The target, flagellar protein FlaF from Roseospira: MTPDDASRPTPPSTAEDDATALARVAVVLSSARESGDPVALDSALDLNLYLWVGIRTLVRRPDNALPPEVKDNLLHLSAYVARKCVHERATLDDADIGTLINANLQIAEGLLEGQLGAASAPV

The starting antibody Fv: VH: EVQLVQSGAEVKKPGESLKISCKGSGYTITDHLLGWVRQMPGEGLEWLGIIDQEFAYIKYSPSFQGQVTISVDKSINTAYLHWSSLKASDTAMYFCARLTFLTSRGGSSVHTAAPWGQGTLVTVSS VL: EIQMTQSPSTLSASVGDRVTITCRASQSISDYLAWYQQKPGKAPKLLIYKASNLLSGVPSRFSASGSGTEFTLTISGLQPDDFATYYCQQGKNFRKAFGQGTKVEIK

Predicted starting complex, target first:
Amino acid sequence: MTPDDASRPTPPSTAEDDATALARVAVVLSSARESGDPVALDSALDLNLYLWVGIRTLVRRPDNALPPEVKDNLLHLSAYVARKCVHERATLDDADIGTLINANLQIAEGLLEGQLGAASAPV
Amino acid sequence: EVQLVQSGAEVKKPGESLKISCKGSGYTITDHLLGWVRQMPGEGLEWLGIIDQEFAYIKYSPSFQGQVTISVDKSINTAYLHWSSLKASDTAMYFCARLTFLTSRGGSSVHTAAPWGQGTLVTVSS
Amino acid sequence: EIQMTQSPSTLSASVGDRVTITCRASQSISDYLAWYQQKPGKAPKLLIYKASNLLSGVPSRFSASGSGTEFTLTISGLQPDDFATYYCQQGKNFRKAFGQGTKVEIK
């Protein structure tokens, strides 16, 4: 039994749902940045990593229908997020945090635009 | 079929080292987060920590930080839990579990433990 | 750290009963909550993820609800196979704390 097959009775997440998840984490990162609290930032970076590990997993499913170019971009971005949130955490500057926030927001915007495009087109 | 198969029960003395294993089959263990859970005799479940080998990320529960080491050998698709010096209070059942990323309506996705290994009983006594 | 508290710790019930188990979080976890069933000597088994979603193959007599800090698991029409210990677990972050468990016993 695969967990993805096991979740079939429930409706899958929508592009709007996925965009909300990304935006929520962007807000958490932004709030931690503004607070200046290193504990809050550490927690926010863990949360962002937790999300992007999940995205990597979804993109790698054999049944993921995203275009190959989009999958490649998401995998590269997930590796970037891991590099910043894991390997370079101790040396992150404000610009790095800003880039992590913007990456989440840009993917969220792309999902909402694709949903609008998908609402006008199949899938 | 996706499975996690753990090494057999261990009887050890305080001060000895121990490494128990969790072998994945039916999937590549490094593609998902993997976690370890402790259950002391007659007690509840305690999360020890997680590893994402691909991103080289390990997060321990604070009460276990420095007490155990979590690792993965990708070449044999196997995760490990390692003690350098066992204590009697380490006597417990230990489970590994894959964290599966499940999506659902409502704007959320979550890593949830399934499947689980069958457990490894570790007994530490003089 | 997010603390998870279950109630009751032990529940005595008869076959056919409706039972309800409560799980409370020390801070909001939205709907990032899972429920597990564990029988003695066995690994836990996932029943419910994201507060209310039944995993495929879980009997429909199981249901769950909640959001924020308070969550419930309900078994409507308890069966012999349901006598077990039940755990909630928060899924908001990597700490993934469990509740202390609720043992459902034969009355």

Antibody residues are marked HC (heavy chain) or LC (light chain) and numbered sequentially along each chain; unmarked residues belong to FlaF. Every structure and every effect on binding described here was computed, not measured.

The site was mostly helical. HC D31, HC D52 and HC E54 formed salt bridges with a basic patch, R56 and R60, while HC K59 paired with D46. Around these charges, HC F55, HC Y57 and LC F94 covered a largely nonpolar surface that included L49, Y50, V53 and A82. The third HC loop, CDR-H3, lay across G54 and L58 and reached D17.

Step 1 changed HC G to I at position 107 and HC S to T at position 108, both in CDR-H3. The glycine had only grazed D17, A21 and R24, and the serine had no lasting contact. The result was a better predicted binder and became the working design. In a shifted pose, HC I107 rested against D18, L74 and L111, and HC T108 against D18, A21, L51 and I55. Both hydrogen-bonded to D18. The larger side chains probably anchored the loop by burying nonpolar surface.

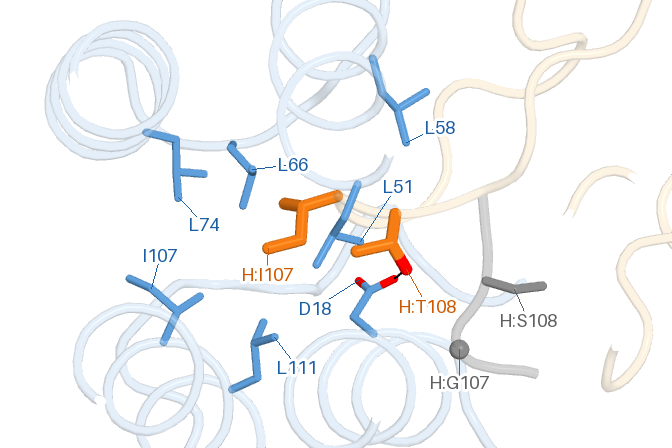
HC G to I at position 107 and S to T at position 108 near target D18, L74 and L111, with the old binder laid onto the new pose, old side chains gray, new ones orange and target residues blue. In every panel, a dashed line is a polar contact in that particular model; some don't hold up in repeat predictions, and the text doesn't count them.

Step 2 changed HC F to V at position 101 and HC G to V at position 106. The phenylalanine had covered G54, T57 and L58, and the glycine backbone had bonded to N64. The pair was expected to hurt and was dropped. HC V101 no longer reached G54, while HC V106 touched L66 and bonded to D18 instead of N64. Either the missing ring or a less flexible loop may have been responsible.

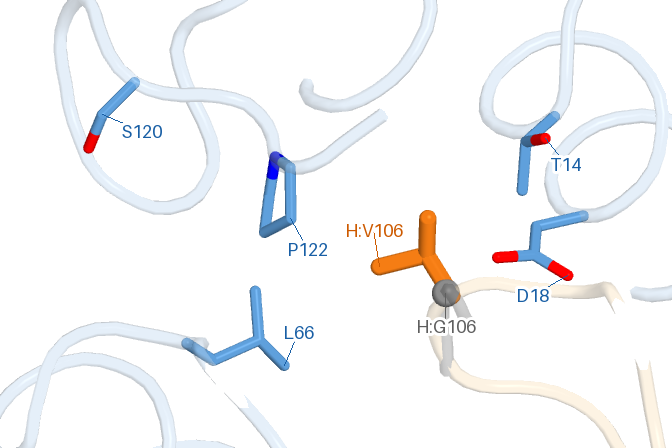
HC G to V at position 106, with target T14, D18 and L66.

Step 3 combined HC G to V at position 106, HC H to Y at position 111 and LC F to M at position 94. The glycine had bonded to N64, the histidine had touched G54, and the phenylalanine, in CDR-L3, had spanned D46, L49 and Y50. This design was far less likely to bind, by the model, and was discarded. HC V106 added D18 and L66 and HC Y111 engaged Y50, but LC M94 made no stable contact. Valine at HC 106 had now featured in two setbacks, suggesting, without proving, that the loop preferred glycine.

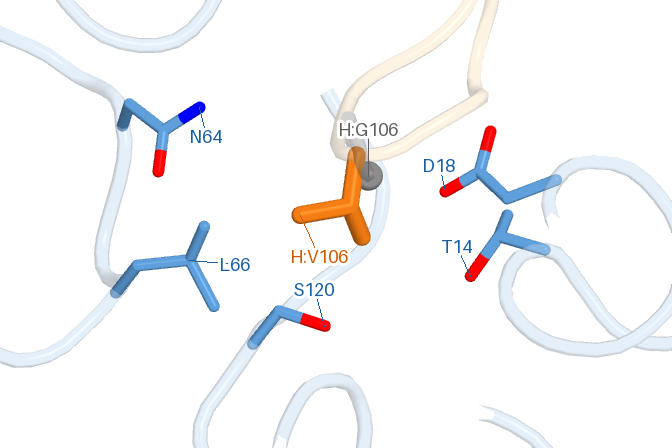
HC G to V at position 106, with target D18, N64 and L66.

Step 4 changed HC T to A at position 108, LC N to D at position 93 and LC F to P at position 94. The threonine had contacted D18, A21, L51 and I55, the asparagine had brushed L47 and Y50, and the phenylalanine had covered D46, L49 and Y50. Predicted binding was about the same, so the working design stood. HC A108 kept its backbone bond and packing with D18, LC D93 stayed peripheral, and LC P94 still met D46 and Y50. The threonine side chain thus seemed dispensable, hinting that isoleucine had mattered more in step 1.

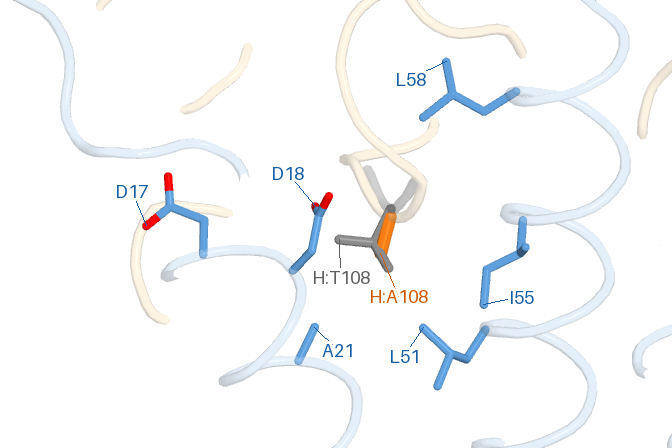
HC T to A at position 108, with target D18, A21, L51 and I55.

Step 5 changed HC H to Y at position 111, LC S to F at position 30 and LC K to L at position 92. The histidine had rested on G54, the serine in CDR-L1 had hydrogen-bonded to R24, and the lysine had skimmed L47 and Y50. Together the changes were expected to help, and all three entered the working design. HC Y111 lay against Y50 and G54 and bonded to their backbones, LC F30 leaned on R24, and LC L92 remained marginal. Both new rings plausibly contributed, although step 3 showed that this tyrosine did not guarantee a gain.

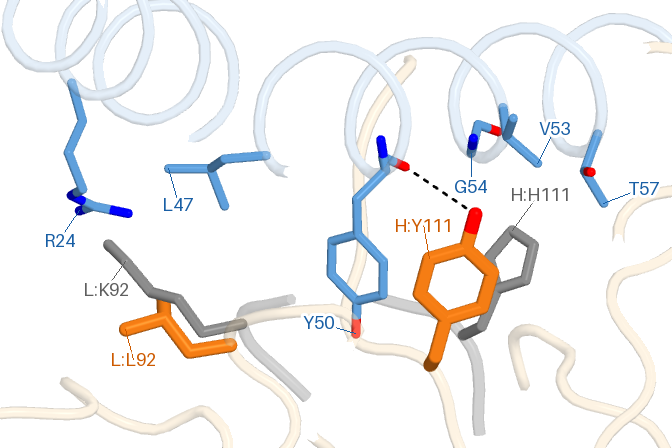
HC H to Y at position 111 and LC K to L at position 92, with target R24, L47, Y50 and G54.

Step 6 changed HC D to Y at position 31, in CDR-H1, and HC E to H at position 54, in CDR-H2. By now the aspartate only grazed R56 and T57, whereas the glutamate formed salt bridges with R56 and R60. The variant was a poorer predicted binder and was set aside. HC Y31 contacted both arginines and HC H54 still touched R56, but the salt bridges were gone. Packing apparently could not replace charge pairing.

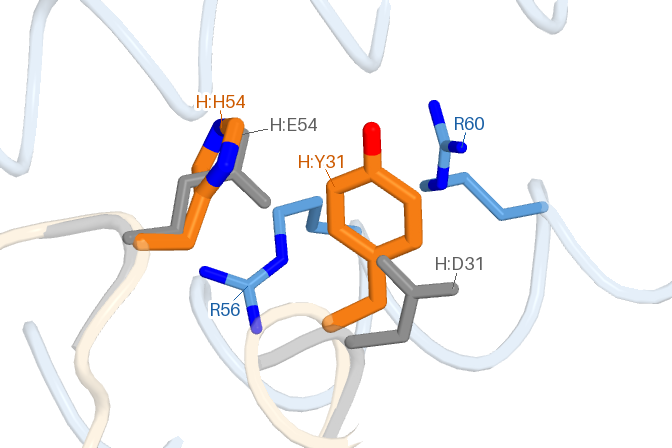
HC D to Y at position 31 and E to H at position 54, with target R56 and R60.

Step 7 changed LC G to T at position 91 and LC F to M at position 94. The glycine backbone had bonded to Y50, and the ring had lain on D46, L49 and Y50. The model rated binding about as likely as before, and neither change was kept. LC T91 lost the bond, but LC M94 preserved the ring's contacts, unlike in step 3. A flexible nonpolar side chain could apparently serve in this setting.

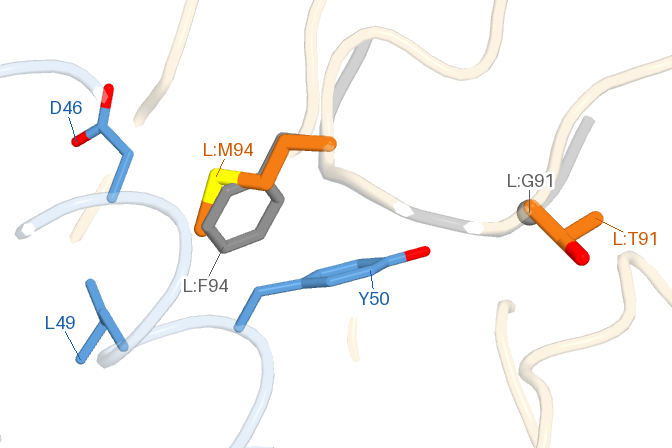
LC F to M at position 94 and G to T at position 91, with target D46, L49 and Y50.

Step 8 paired the same LC F to M at position 94 with HC F to E at position 55. HC F55 had nestled among V53, R56, S78, A79 and A82. Expected binding hardly moved, and the working design stayed. HC E55 kept only A82 from that set and hydrogen-bonded to H87, while LC M94 again covered D46, L49 and Y50. The contacts did not readily explain why losing so much packing cost so little.

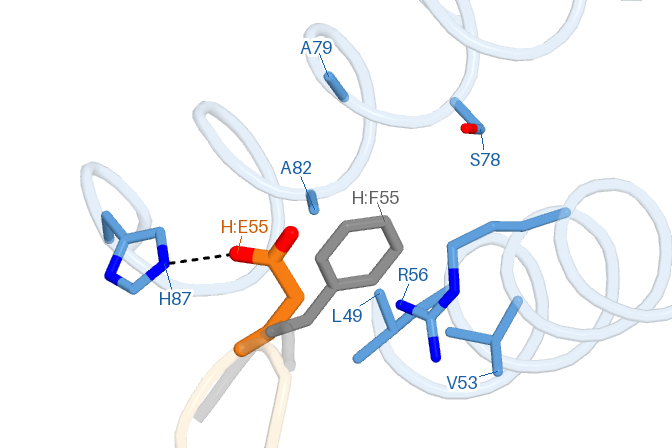
HC F to E at position 55, with target V53, R56, A82 and H87.

Step 9 changed HC D to W at position 52, HC F to V at position 55 and LC F to Y at position 94. The aspartate had touched V53 and paired with R56, and the phenylalanines had covered the patches around A82 and Y50, respectively. This was expected to be a much weaker binder and was rejected. The pose shifted: HC W52 pressed on L49, V53 and R56, HC V55 packed only against A82, and LC Y94 only against D46. Replacing a salt bridge with bulk may have displaced the antibody, though no change was tested alone.

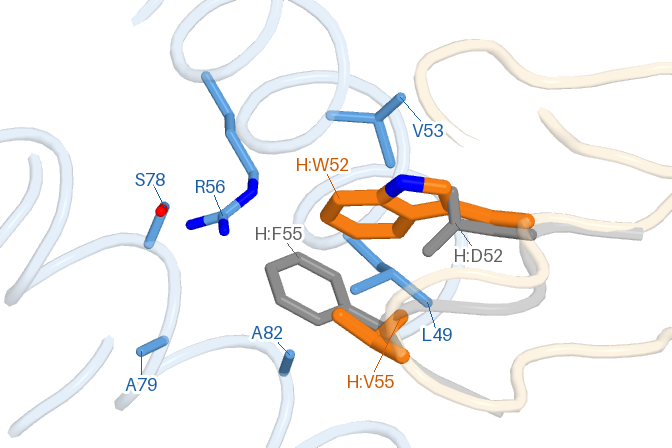
HC F to V at position 55 and D to W at position 52, with target L49, V53, R56 and A82.

Step 10 changed HC L to Y at position 33, HC Y to F at position 111 and LC F to W at position 94. The leucine had touched V53, the tyrosine had bonded to the backbones of Y50 and G54, and the phenylalanine had spanned D46, L49 and Y50. The design was less likely to bind, by the model, and was not adopted. HC Y33 added Y50, but HC F111 packed without hydrogen bonds and LC W94 retained only Y50. The missing hydroxyl and a poorly fitting tryptophan were both plausible causes.

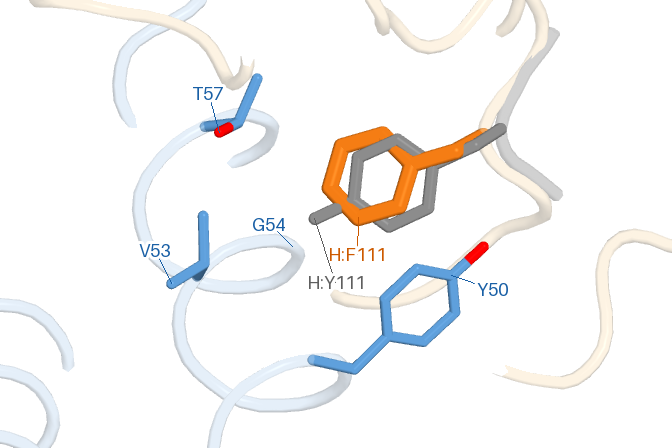
HC Y to F at position 111, with target Y50, V53 and G54.

Step 11 changed LC F to P at position 30 and LC L to W at position 92. The phenylalanine had leaned on R24, and the leucine had brushed L47 and Y50. This was a comparable predicted binder, so the working design was retained. LC P30 lost touch with the target, while LC W92 took over R24 through packing and a backbone bond. One ring may have compensated for the other.

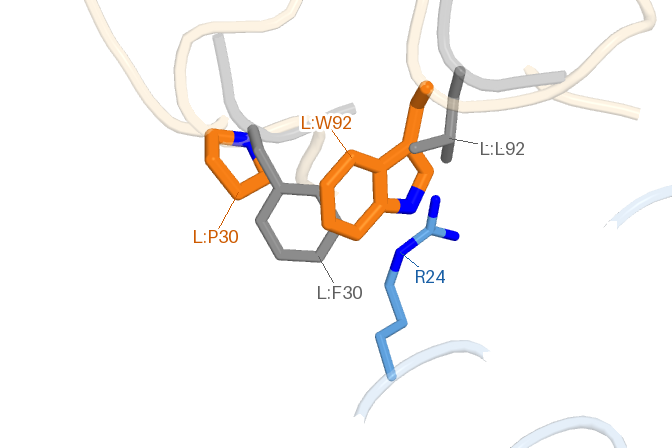
LC L to W at position 92 and F to P at position 30, with target R24.

Step 12 changed HC Y to N at position 57 and LC F to R at position 94. The tyrosine had bonded to D46 and covered L49 and V86, and the phenylalanine had met D46, L49 and Y50. The changes were expected to hurt badly and were dropped. HC N57 kept only V86. LC R94 touched Y50 and gained a salt bridge with D46, but sat near the positive R89. Uncovering L49 and adding repulsion probably outweighed the new bridge.

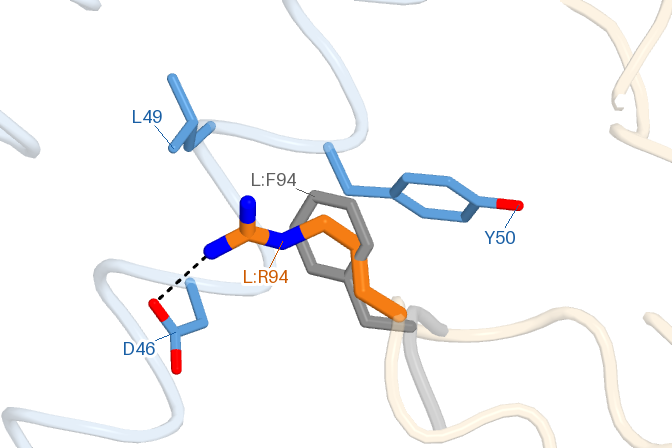
LC F to R at position 94, with target D46, L49 and Y50.

Step 13 changed HC F to Y at position 55, HC Y to F at position 57 and HC T to P at position 103. The phenylalanine had sat among V53, R56, S78, A79 and A82, the tyrosine had contacted D46, L49 and V86, and the threonine had skimmed L58 and R61. Predicted binding was essentially level, and nothing was carried forward. HC Y55 added bonds to S78, A79 and H87, HC F57 lost the D46 bond but gained V53, and HC P103 stayed marginal. Neither ring's hydroxyl seemed decisive, unless their effects cancelled.

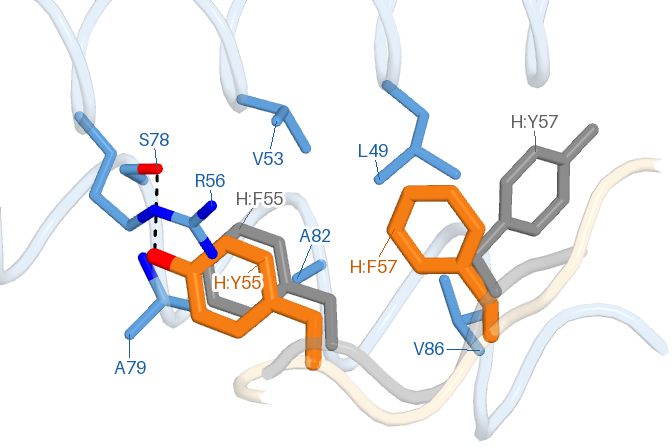
HC F to Y at position 55 and Y to F at position 57, with target L49, V53, S78, A79 and V86.

Step 14 changed HC E to K at position 54 and LC F to A at position 94. The glutamate had paired with R56 and R60, and the phenylalanine had covered D46, L49 and Y50. The result was a far poorer predicted binder and was discarded. HC K54 placed a positive charge near R60, and LC A94 reached only Y50. As in step 6, losing the acid probably mattered, here compounded by repulsion and reduced packing.

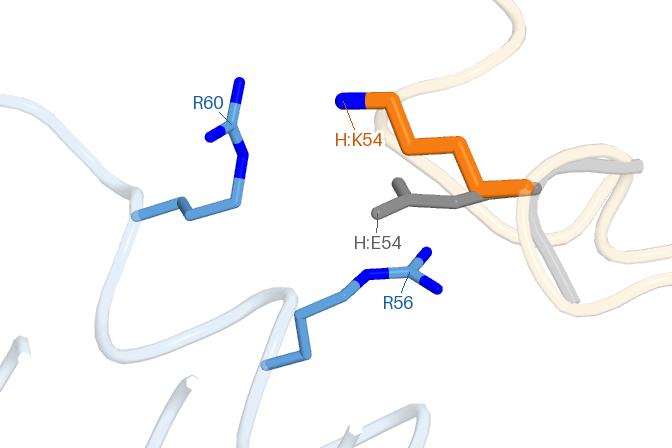
HC E to K at position 54, with target R56 and R60.

The best design overall carried the changes from steps 1 and 5: VH: EVQLVQSGAEVKKPGESLKISCKGSGYTITDHLLGWVRQMPGEGLEWLGIIDQEFAYIKYSPSFQGQVTISVDKSINTAYLHWSSLKASDTAMYFCARLTFLTSRGITSVYTAAPWGQGTLVTVSS VL: EIQMTQSPSTLSASVGDRVTITCRASQSIFDYLAWYQQKPGKAPKLLIYKASNLLSGVPSRFSASGSGTEFTLTISGLQPDDFATYYCQQGLNFRKAFGQGTKVEIK

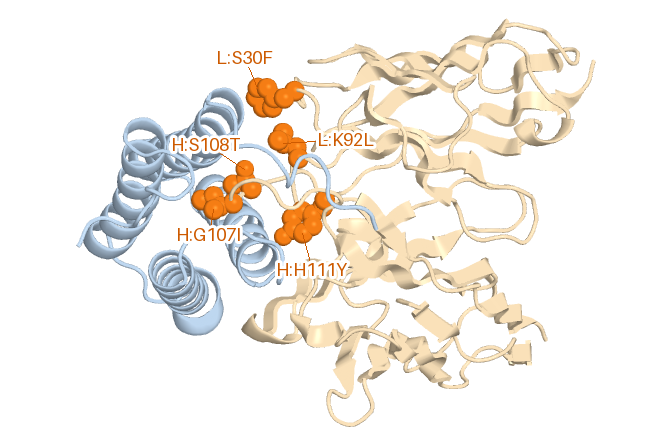
The final complex, with FlaF pale blue, the antibody pale orange and side chains that differ from the start as orange spheres.

Against FlaF, the predictions favored a CDR-H3 anchored by a nonpolar side chain at HC 107, facing L74 and L111, with backbone bonds from HC 107 and HC 108 to D18. They also favored tyrosine at HC 111 against Y50 and G54, an LC ring beside R24, and acids at HC 52 and HC 54 facing the R56 and R60 patch. The surface around L49 appeared to suit an aromatic residue at HC 57 and phenylalanine at LC 94, where methionine or proline served in some combinations. HC 55 and the side chain of HC 108 were more tolerant than their contacts suggested.

Because changes always came in groups, these preferences remained inferences. The predictions disfavored combinations that removed or reversed the CDR-H2 acids, put valine at HC 106, lost the ring at HC 101 or the hydroxyl at HC 111, or replaced the rings over L49 with polar side chains.